# Side-chain replacements in a minibinder against toxin HigB-2

The target was toxin HigB-2 from Alphaproteobacteria.

Target sequence: MQTVAETSLFVKQATALFTDDERRDLIDFLATHPQAGDEIPGAGGVRKLRFGAKGKGKRGGARVIYYWYGDDAPIYALLVYGKNERRI

Starting binder sequence: MKIEKYNGKTLVEVNENVAILIVELKNGKYHIIIVIGKDFWVSEATKEEVKEFLEKLKDPDTLSRVISLIEKAADSDAKLDIRDLLKEVQ

This is the structural model for those sequences.
Amino acid sequence: MQTVAETSLFVKQATALFTDDERRDLIDFLATHPQAGDEIPGAGGVRKLRFGAKGKGKRGGARVIYYWYGDDAPIYALLVYGKNERRI
Amino acid sequence: MKIEKYNGKTLVEVNENVAILIVELKNGKYHIIIVIGKDFWVSEATKEEVKEFLEKLKDPDTLSRVISLIEKAADSDAKLDIRDLLKEVQ
Repeated sequence: MQTVAETSLFVKQATALFTDDERRDLIDFLATHPQAGDEIPGAGGVRKLRFGAKGKGKRGGARVIYYWYGDDAPIYALLVYGKNERRI
Repeated sequence: MKIEKYNGKTLVEVNENVAILIVELKNGKYHIIIVIGKDFWVSEATKEEVKEFLEKLKDPDTLSRVISLIEKAADSDAKLDIRDLLKEVQ
């Protein structure tokens, strides 16, 4: 389990999408499964994954962008936004 | 602008939509992570490049130019690198 740090932008976005319990679940998931996301080509250590309550499928997922570079640094939760959010 | 440190790593929060993370790697080099809206970029930088960048960001006019460059890059889907930011700060 690695330490996860959150940017202020991530906190704002996550608070808009999740309850406190769901946000905690996301952070715990990143801390224990940092390899779960897909590497973004050319973005050295940045990964993306979909996260939501288990069993919710595509409609329940949010896109999570995070930084993980092995044990060189903490995991950084960078961005999270809903699958259907196409606005800024 | 706020500068916060997490376990020797530096987070510069430029405003509520723009953040810059400066991550020291074990090999003595750095990753610079720029985050705006739904966009992000990662660059590798030397200690000297990071030192110059942070010192120059203390100037409000320089900071404004850097924010403008980041916003412009995000609007155009352009690649952005720490060296582009350093050129802007002269």

All structures and changes in binding were computed, not measured.

## Step 1. N17A + I33Q

In the binder, loop residue N17 grazed target L9 and K12, while I33 on strand 4 lay against target Y67 and L78. Replacing both gave a large predicted loss, and the starting design remained the parent sequence. The variant could not be placed reliably on the target, so its contacts were unknown. A polar amide may have suited the hydrophobic site poorly, but the replacements were not tested separately.

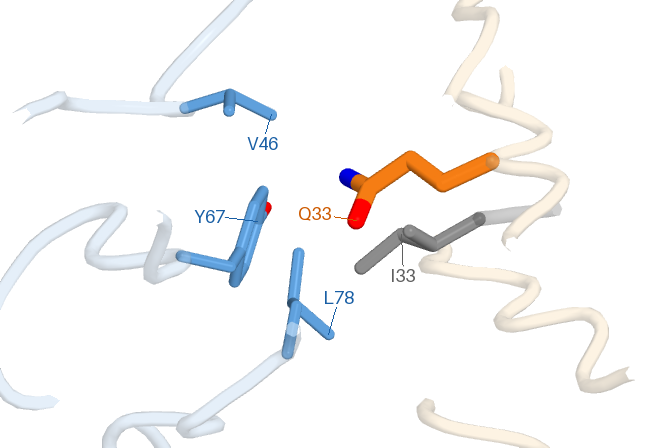
I33Q beside target V46, Y67 and L78, with the old side chain gray, the new one orange and target residues blue. Here and below, any dashes link polar atoms that lie close in one sampled model; the text follows the consensus of the predictions, so the two can differ.

## Step 2. E13N + V35A

E13 on binder strand 2 rested against target S8 and hydrogen-bonded to its backbone and side chain; V35 on strand 4 contacted target L78 and L79. The variant was predicted to bind better and became the parent sequence. N13 kept the backbone bond, while A35 only brushed target L9 and L79. The binder shifted, bringing its Y6 against target A73 and P74 and letting its N7 bond to the backbone of target D72. Smaller side chains may have allowed this reseating.

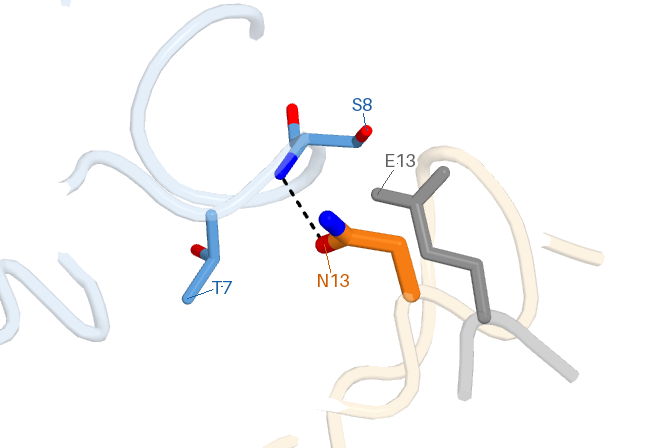
E13N beside target T7 and S8.

## Step 3. K9Q + K38Y

Binder K9, on strand 2, touched target Y67, A73 and Y76, and loop residue K38 met target Y81 and E85. Predicted affinity was essentially unchanged, and neither replacement was kept. Q9 left Y67 but hydrogen-bonded to Y76, while Y38 additionally reached target R86. These exchanges may have balanced out.

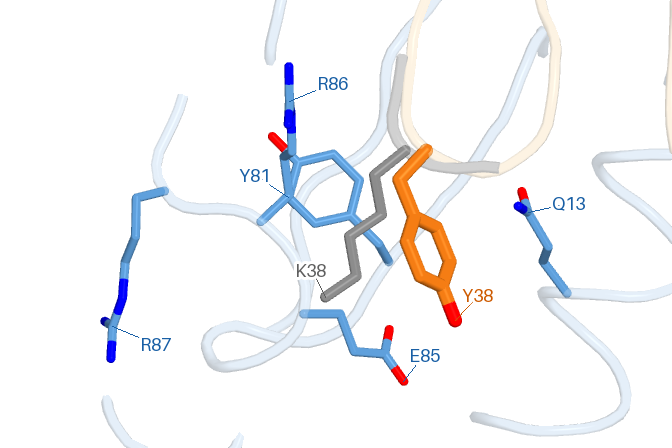
K38Y with target Q13, Y81, E85, R86 and R87.

## Step 4. I33L

In the parent sequence, I33 now sat against target V46 and Y67. Leucine was predicted to destabilize the complex and was rejected. L33 retained V46 but lost Y67. Since the two isomers are similarly hydrophobic, side-chain shape probably mattered here.

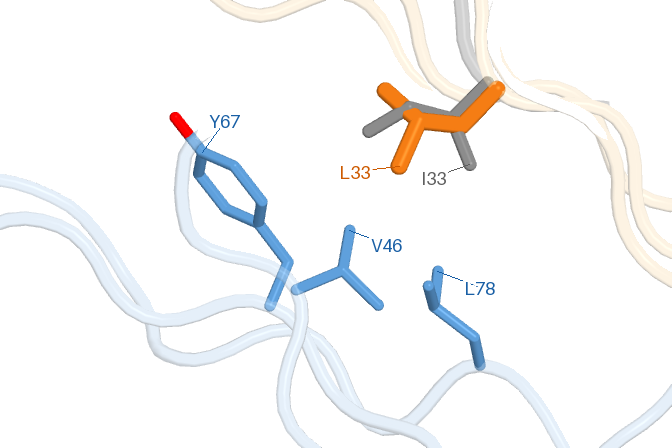
I33L near target V46, Y67 and L78.

## Step 5. Y6V + I33V

Y6 on binder strand 1 covered target A73 and P74, and I33 spanned target V46 and Y67. The pair produced a predicted loss, leaving the parent sequence in place. V6 touched only P74, and binder L21 parted from target L78. V33 kept both partners but, being shorter, may have filled the space less well.

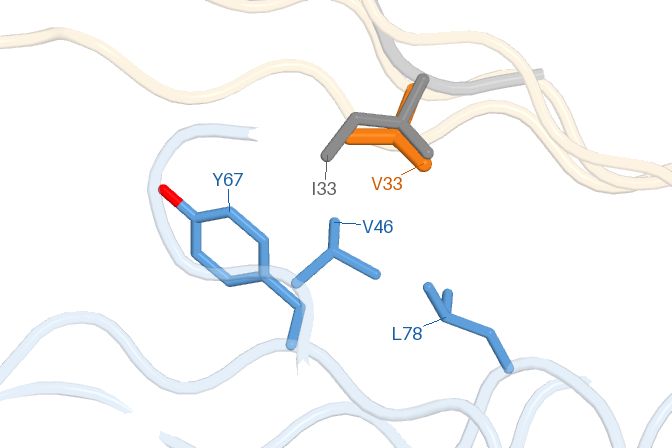
I33V near target V46, Y67 and L78.

## Step 6. Y6R + I33W

The same binder positions changed again: Y6 over target A73 and P74, and I33 against target V46 and Y67. Predicted affinity was lower, and the pair was discarded. R6 retained only P74, while W33 exchanged Y67 for target A43. Binder F40 and V42 lost their respective contacts with target V46 and A43, suggesting that the bulky indole displaced its neighbors.

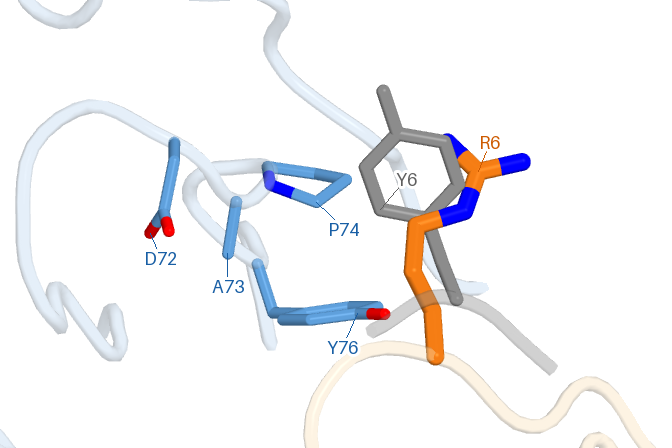
Y6R with target D72, A73, P74 and Y76.

## Step 7. Y6G

This replacement removed the binder ring that lay on target A73 and P74. Predicted binding hardly changed, and the parent sequence kept tyrosine. G6 made no lasting contact and binder N7 lost its hydrogen bond, but binder L25 and K26 reached target Y69 and D72. The ring thus appeared dispensable, pointing to position 33 as the likelier cause of the preceding two losses.

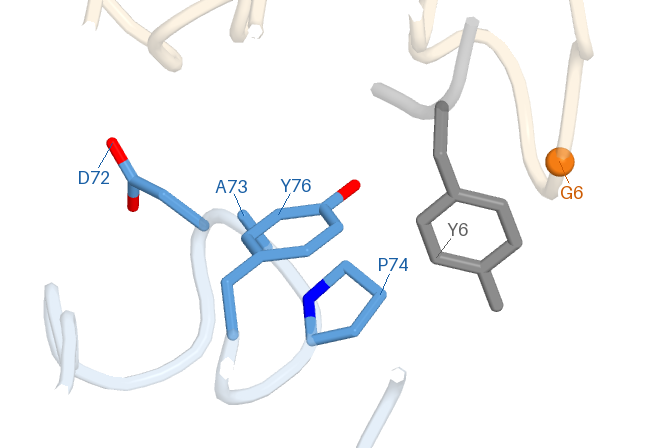
Y6G with target D72, A73, P74 and Y76.

## Step 8. F40M

F40 on binder strand 5 occupied a hydrophobic patch formed by target I40, V46 and I65. The methionine variant was predicted to bind about as well and was not adopted. M40 touched only V46, while binder A35 settled against target L79. A flexible nonpolar chain was apparently adequate, perhaps helped by that added contact.

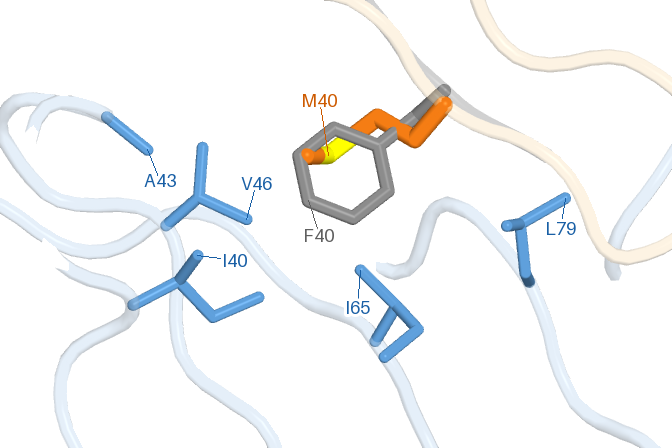
F40M among target I40, A43, V46, I65 and L79.

## Step 9. I36A

I36 on binder strand 4 made only glancing contact with target L9. Shortening it brought a predicted gain, and the replacement entered the parent sequence. A36 merely skirted target L9 and L79, but binder N13 added a hydrogen bond to target S8, E16 met target K12, and Y6 reached target D72. The benefit was probably indirect, with reduced bulk letting other residues sit closer.

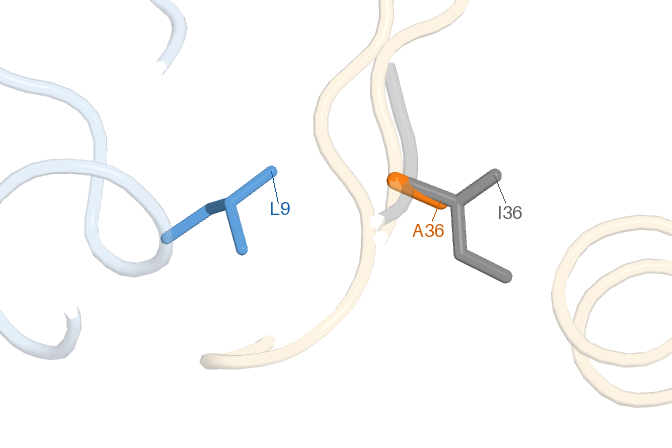
I36A beside target L9.

## Step 10. Y6F + N15Q

Binder Y6 now contacted target D72, A73 and P74, whereas N15 on strand 2 lightly touched target S8 and L9. The variant was predicted to bind worse and was dropped. F6 retained only P74, and Q15 remained marginal. The missing hydroxyl could have mattered, although the earlier tolerance of G6 suggested that lengthening residue 15 contributed.

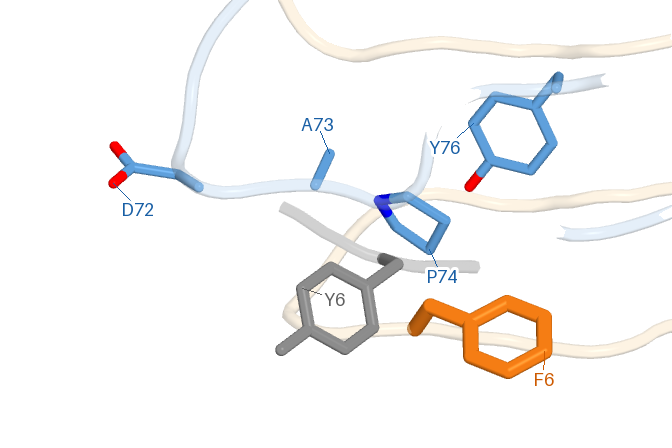
Y6F with target D72, A73, P74 and Y76.

## Step 11. E16Q + A35V

Binder loop residue E16 leaned on target K12, and A35 on target L79. No appreciable change in affinity was predicted, so the parent sequence stood. The uncharged Q16 only grazed target S8, L9 and K12, while V35 engaged target L9, L78 and L79. Added hydrophobic contact may have offset a weaker attraction to the lysine.

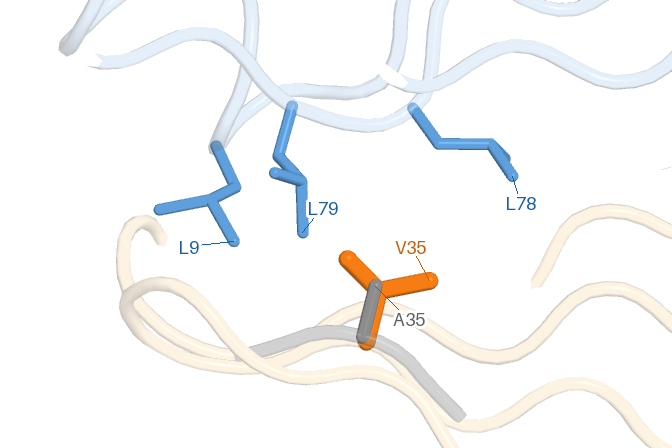
A35V near target L9, L78 and L79.

## Step 12. K26R + D39Y

Both binder residues were peripheral, with K26 in a loop near target Y69 and D39 on strand 5 near target L79. Predicted affinity stayed level, and neither replacement was carried forward. R26 had no stable partner, and Y39 only brushed target L79 and R87. Both probably engaged the target too little to matter.

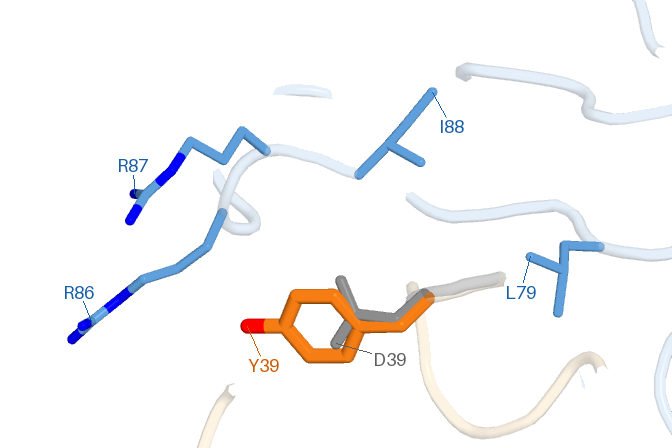
D39Y with target L79, R86, R87 and I88.

## Step 13. N15H + K38Y

Binder N15 bordered target S8 and L9, while K38 lay along target Y81, E85 and R86. Together the replacements were predicted to destabilize the complex greatly and were rejected. Y38 kept those partners and added a hydrogen bond to E85, and H15 grazed only S8, so the contacts did not explain the loss. Because K38Y had been tolerated in step 3, albeit in another background, N15H was the likelier cause.

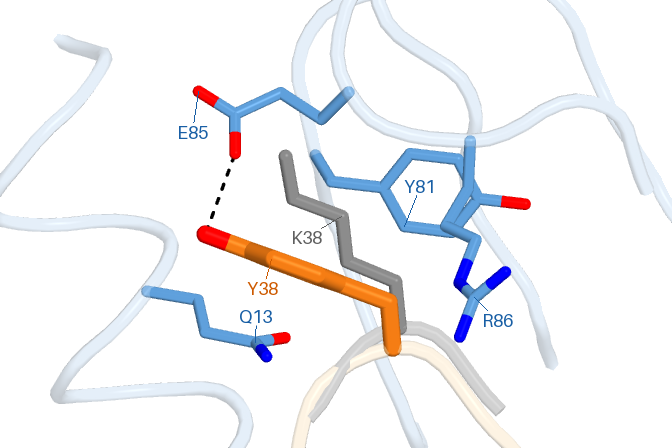
K38Y with target Q13, Y81, E85 and R86.

## Step 14. K9R + K38T

Binder K9 contacted target Y67, A73 and Y76, and K38 still touched target Y81, E85 and R86. Predicted affinity was higher, and both replacements joined the parent sequence. R9 left Y67, kept A73 and Y76, and hydrogen-bonded to the backbone of target Y69; T38 touched only Y81. Arginine's reach and hydrogen-bond donors plausibly helped, although neither replacement was tested alone.

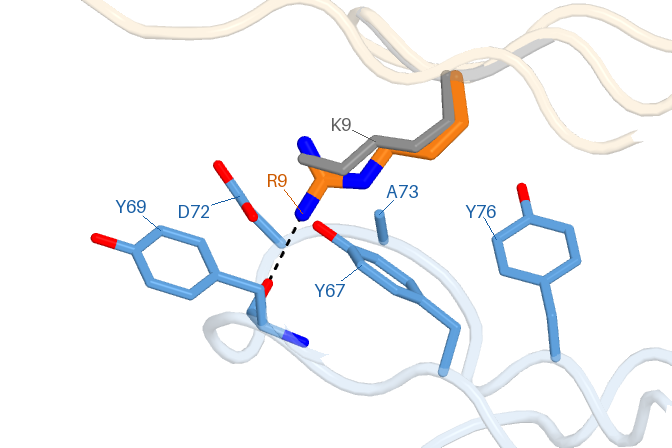
K9R among target Y67, Y69, D72, A73 and Y76.

## Step 15. Y6V + N7G

Binder Y6 rested on target A73 and P74, and the adjacent loop residue N7 hydrogen-bonded to the backbone and side chain of target D72. The predicted effect was neutral, and the parent sequence was retained. V6 preserved both contacts, whereas G7 lost the hydrogen bonds. These bonds may have offered little advantage over bonding to water.

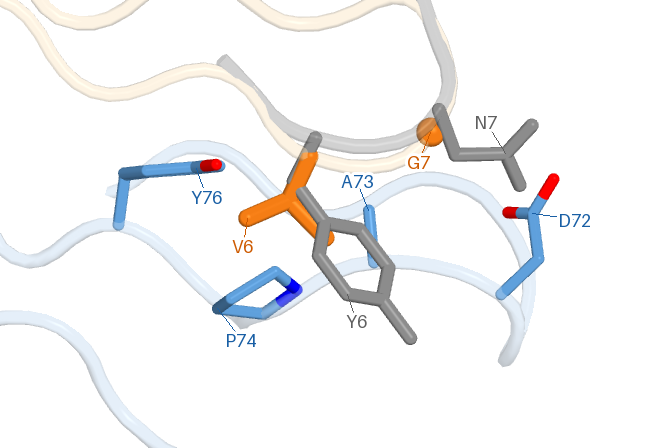
Y6V + N7G with target D72, A73, P74 and Y76.

## Step 16. R9P + L11E

On binder strand 2, R9 bonded to the backbone of target Y69 and touched target A73 and Y76, while L11 also lay against Y76. A large predicted loss followed, and the pair was discarded. P9 contacted target Y67 and Y76, bonding to the latter through its own backbone, but the Y69 bond disappeared. E11 moved to target T7, and binder N13 lost its bond to the backbone of target S8. Proline may have distorted the strand, and glutamate probably suited the aromatic surface poorly.

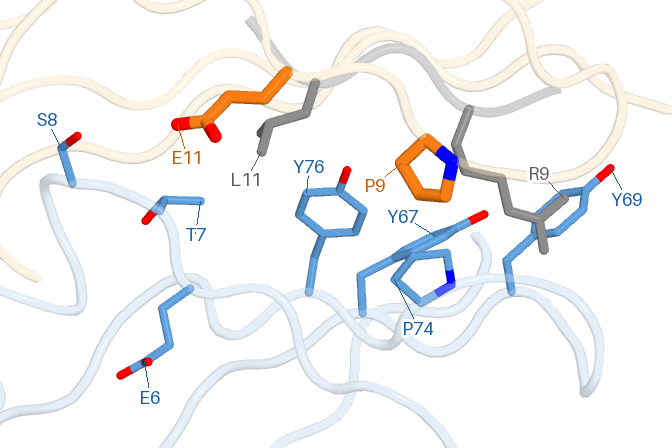
R9P + L11E with target T7, S8, Y67, Y69 and Y76.

## The final design and the target's preferences

The best design arose in step 14 and carried K9R + E13N + V35A + I36A + K38T. It was predicted to bind far better than the starting design, with a confidently modelled interface.

Final binder sequence: MKIEKYNGRTLVNVNENVAILIVELKNGKYHIIIAAGTDFWVSEATKEEVKEFLEKLKDPDTLSRVISLIEKAADSDAKLDIRDLLKEVQ

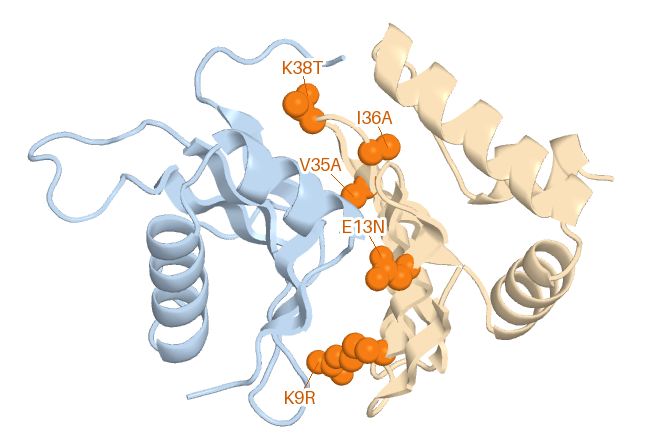
The final complex, with the target pale blue, the binder pale orange and side chains differing from the start as orange spheres.

The predictions favored a nonpolar binder sheet, with L11, L21, V23 and I33 covering target V46, Y67 and Y76. Isoleucine was preferred at position 33, where every variant fared worse, although only leucine was tested alone. Binder position 40 accepted phenylalanine or methionine at the neighboring hydrophobic patch.

Around this core, the favored binder hydrogen-bonded through R9 to the backbone of target Y69 and through N13 to target S8. It carried small residues at positions 35, 36 and 38, though only A36 was shown to help on its own. Binder positions 6, 7, 26 and 39 appeared more permissive. The predictions argued against reshaping I33 and, less certainly because the replacements were paired, against enlarging N15 or putting proline at position 9 and an acid at position 11.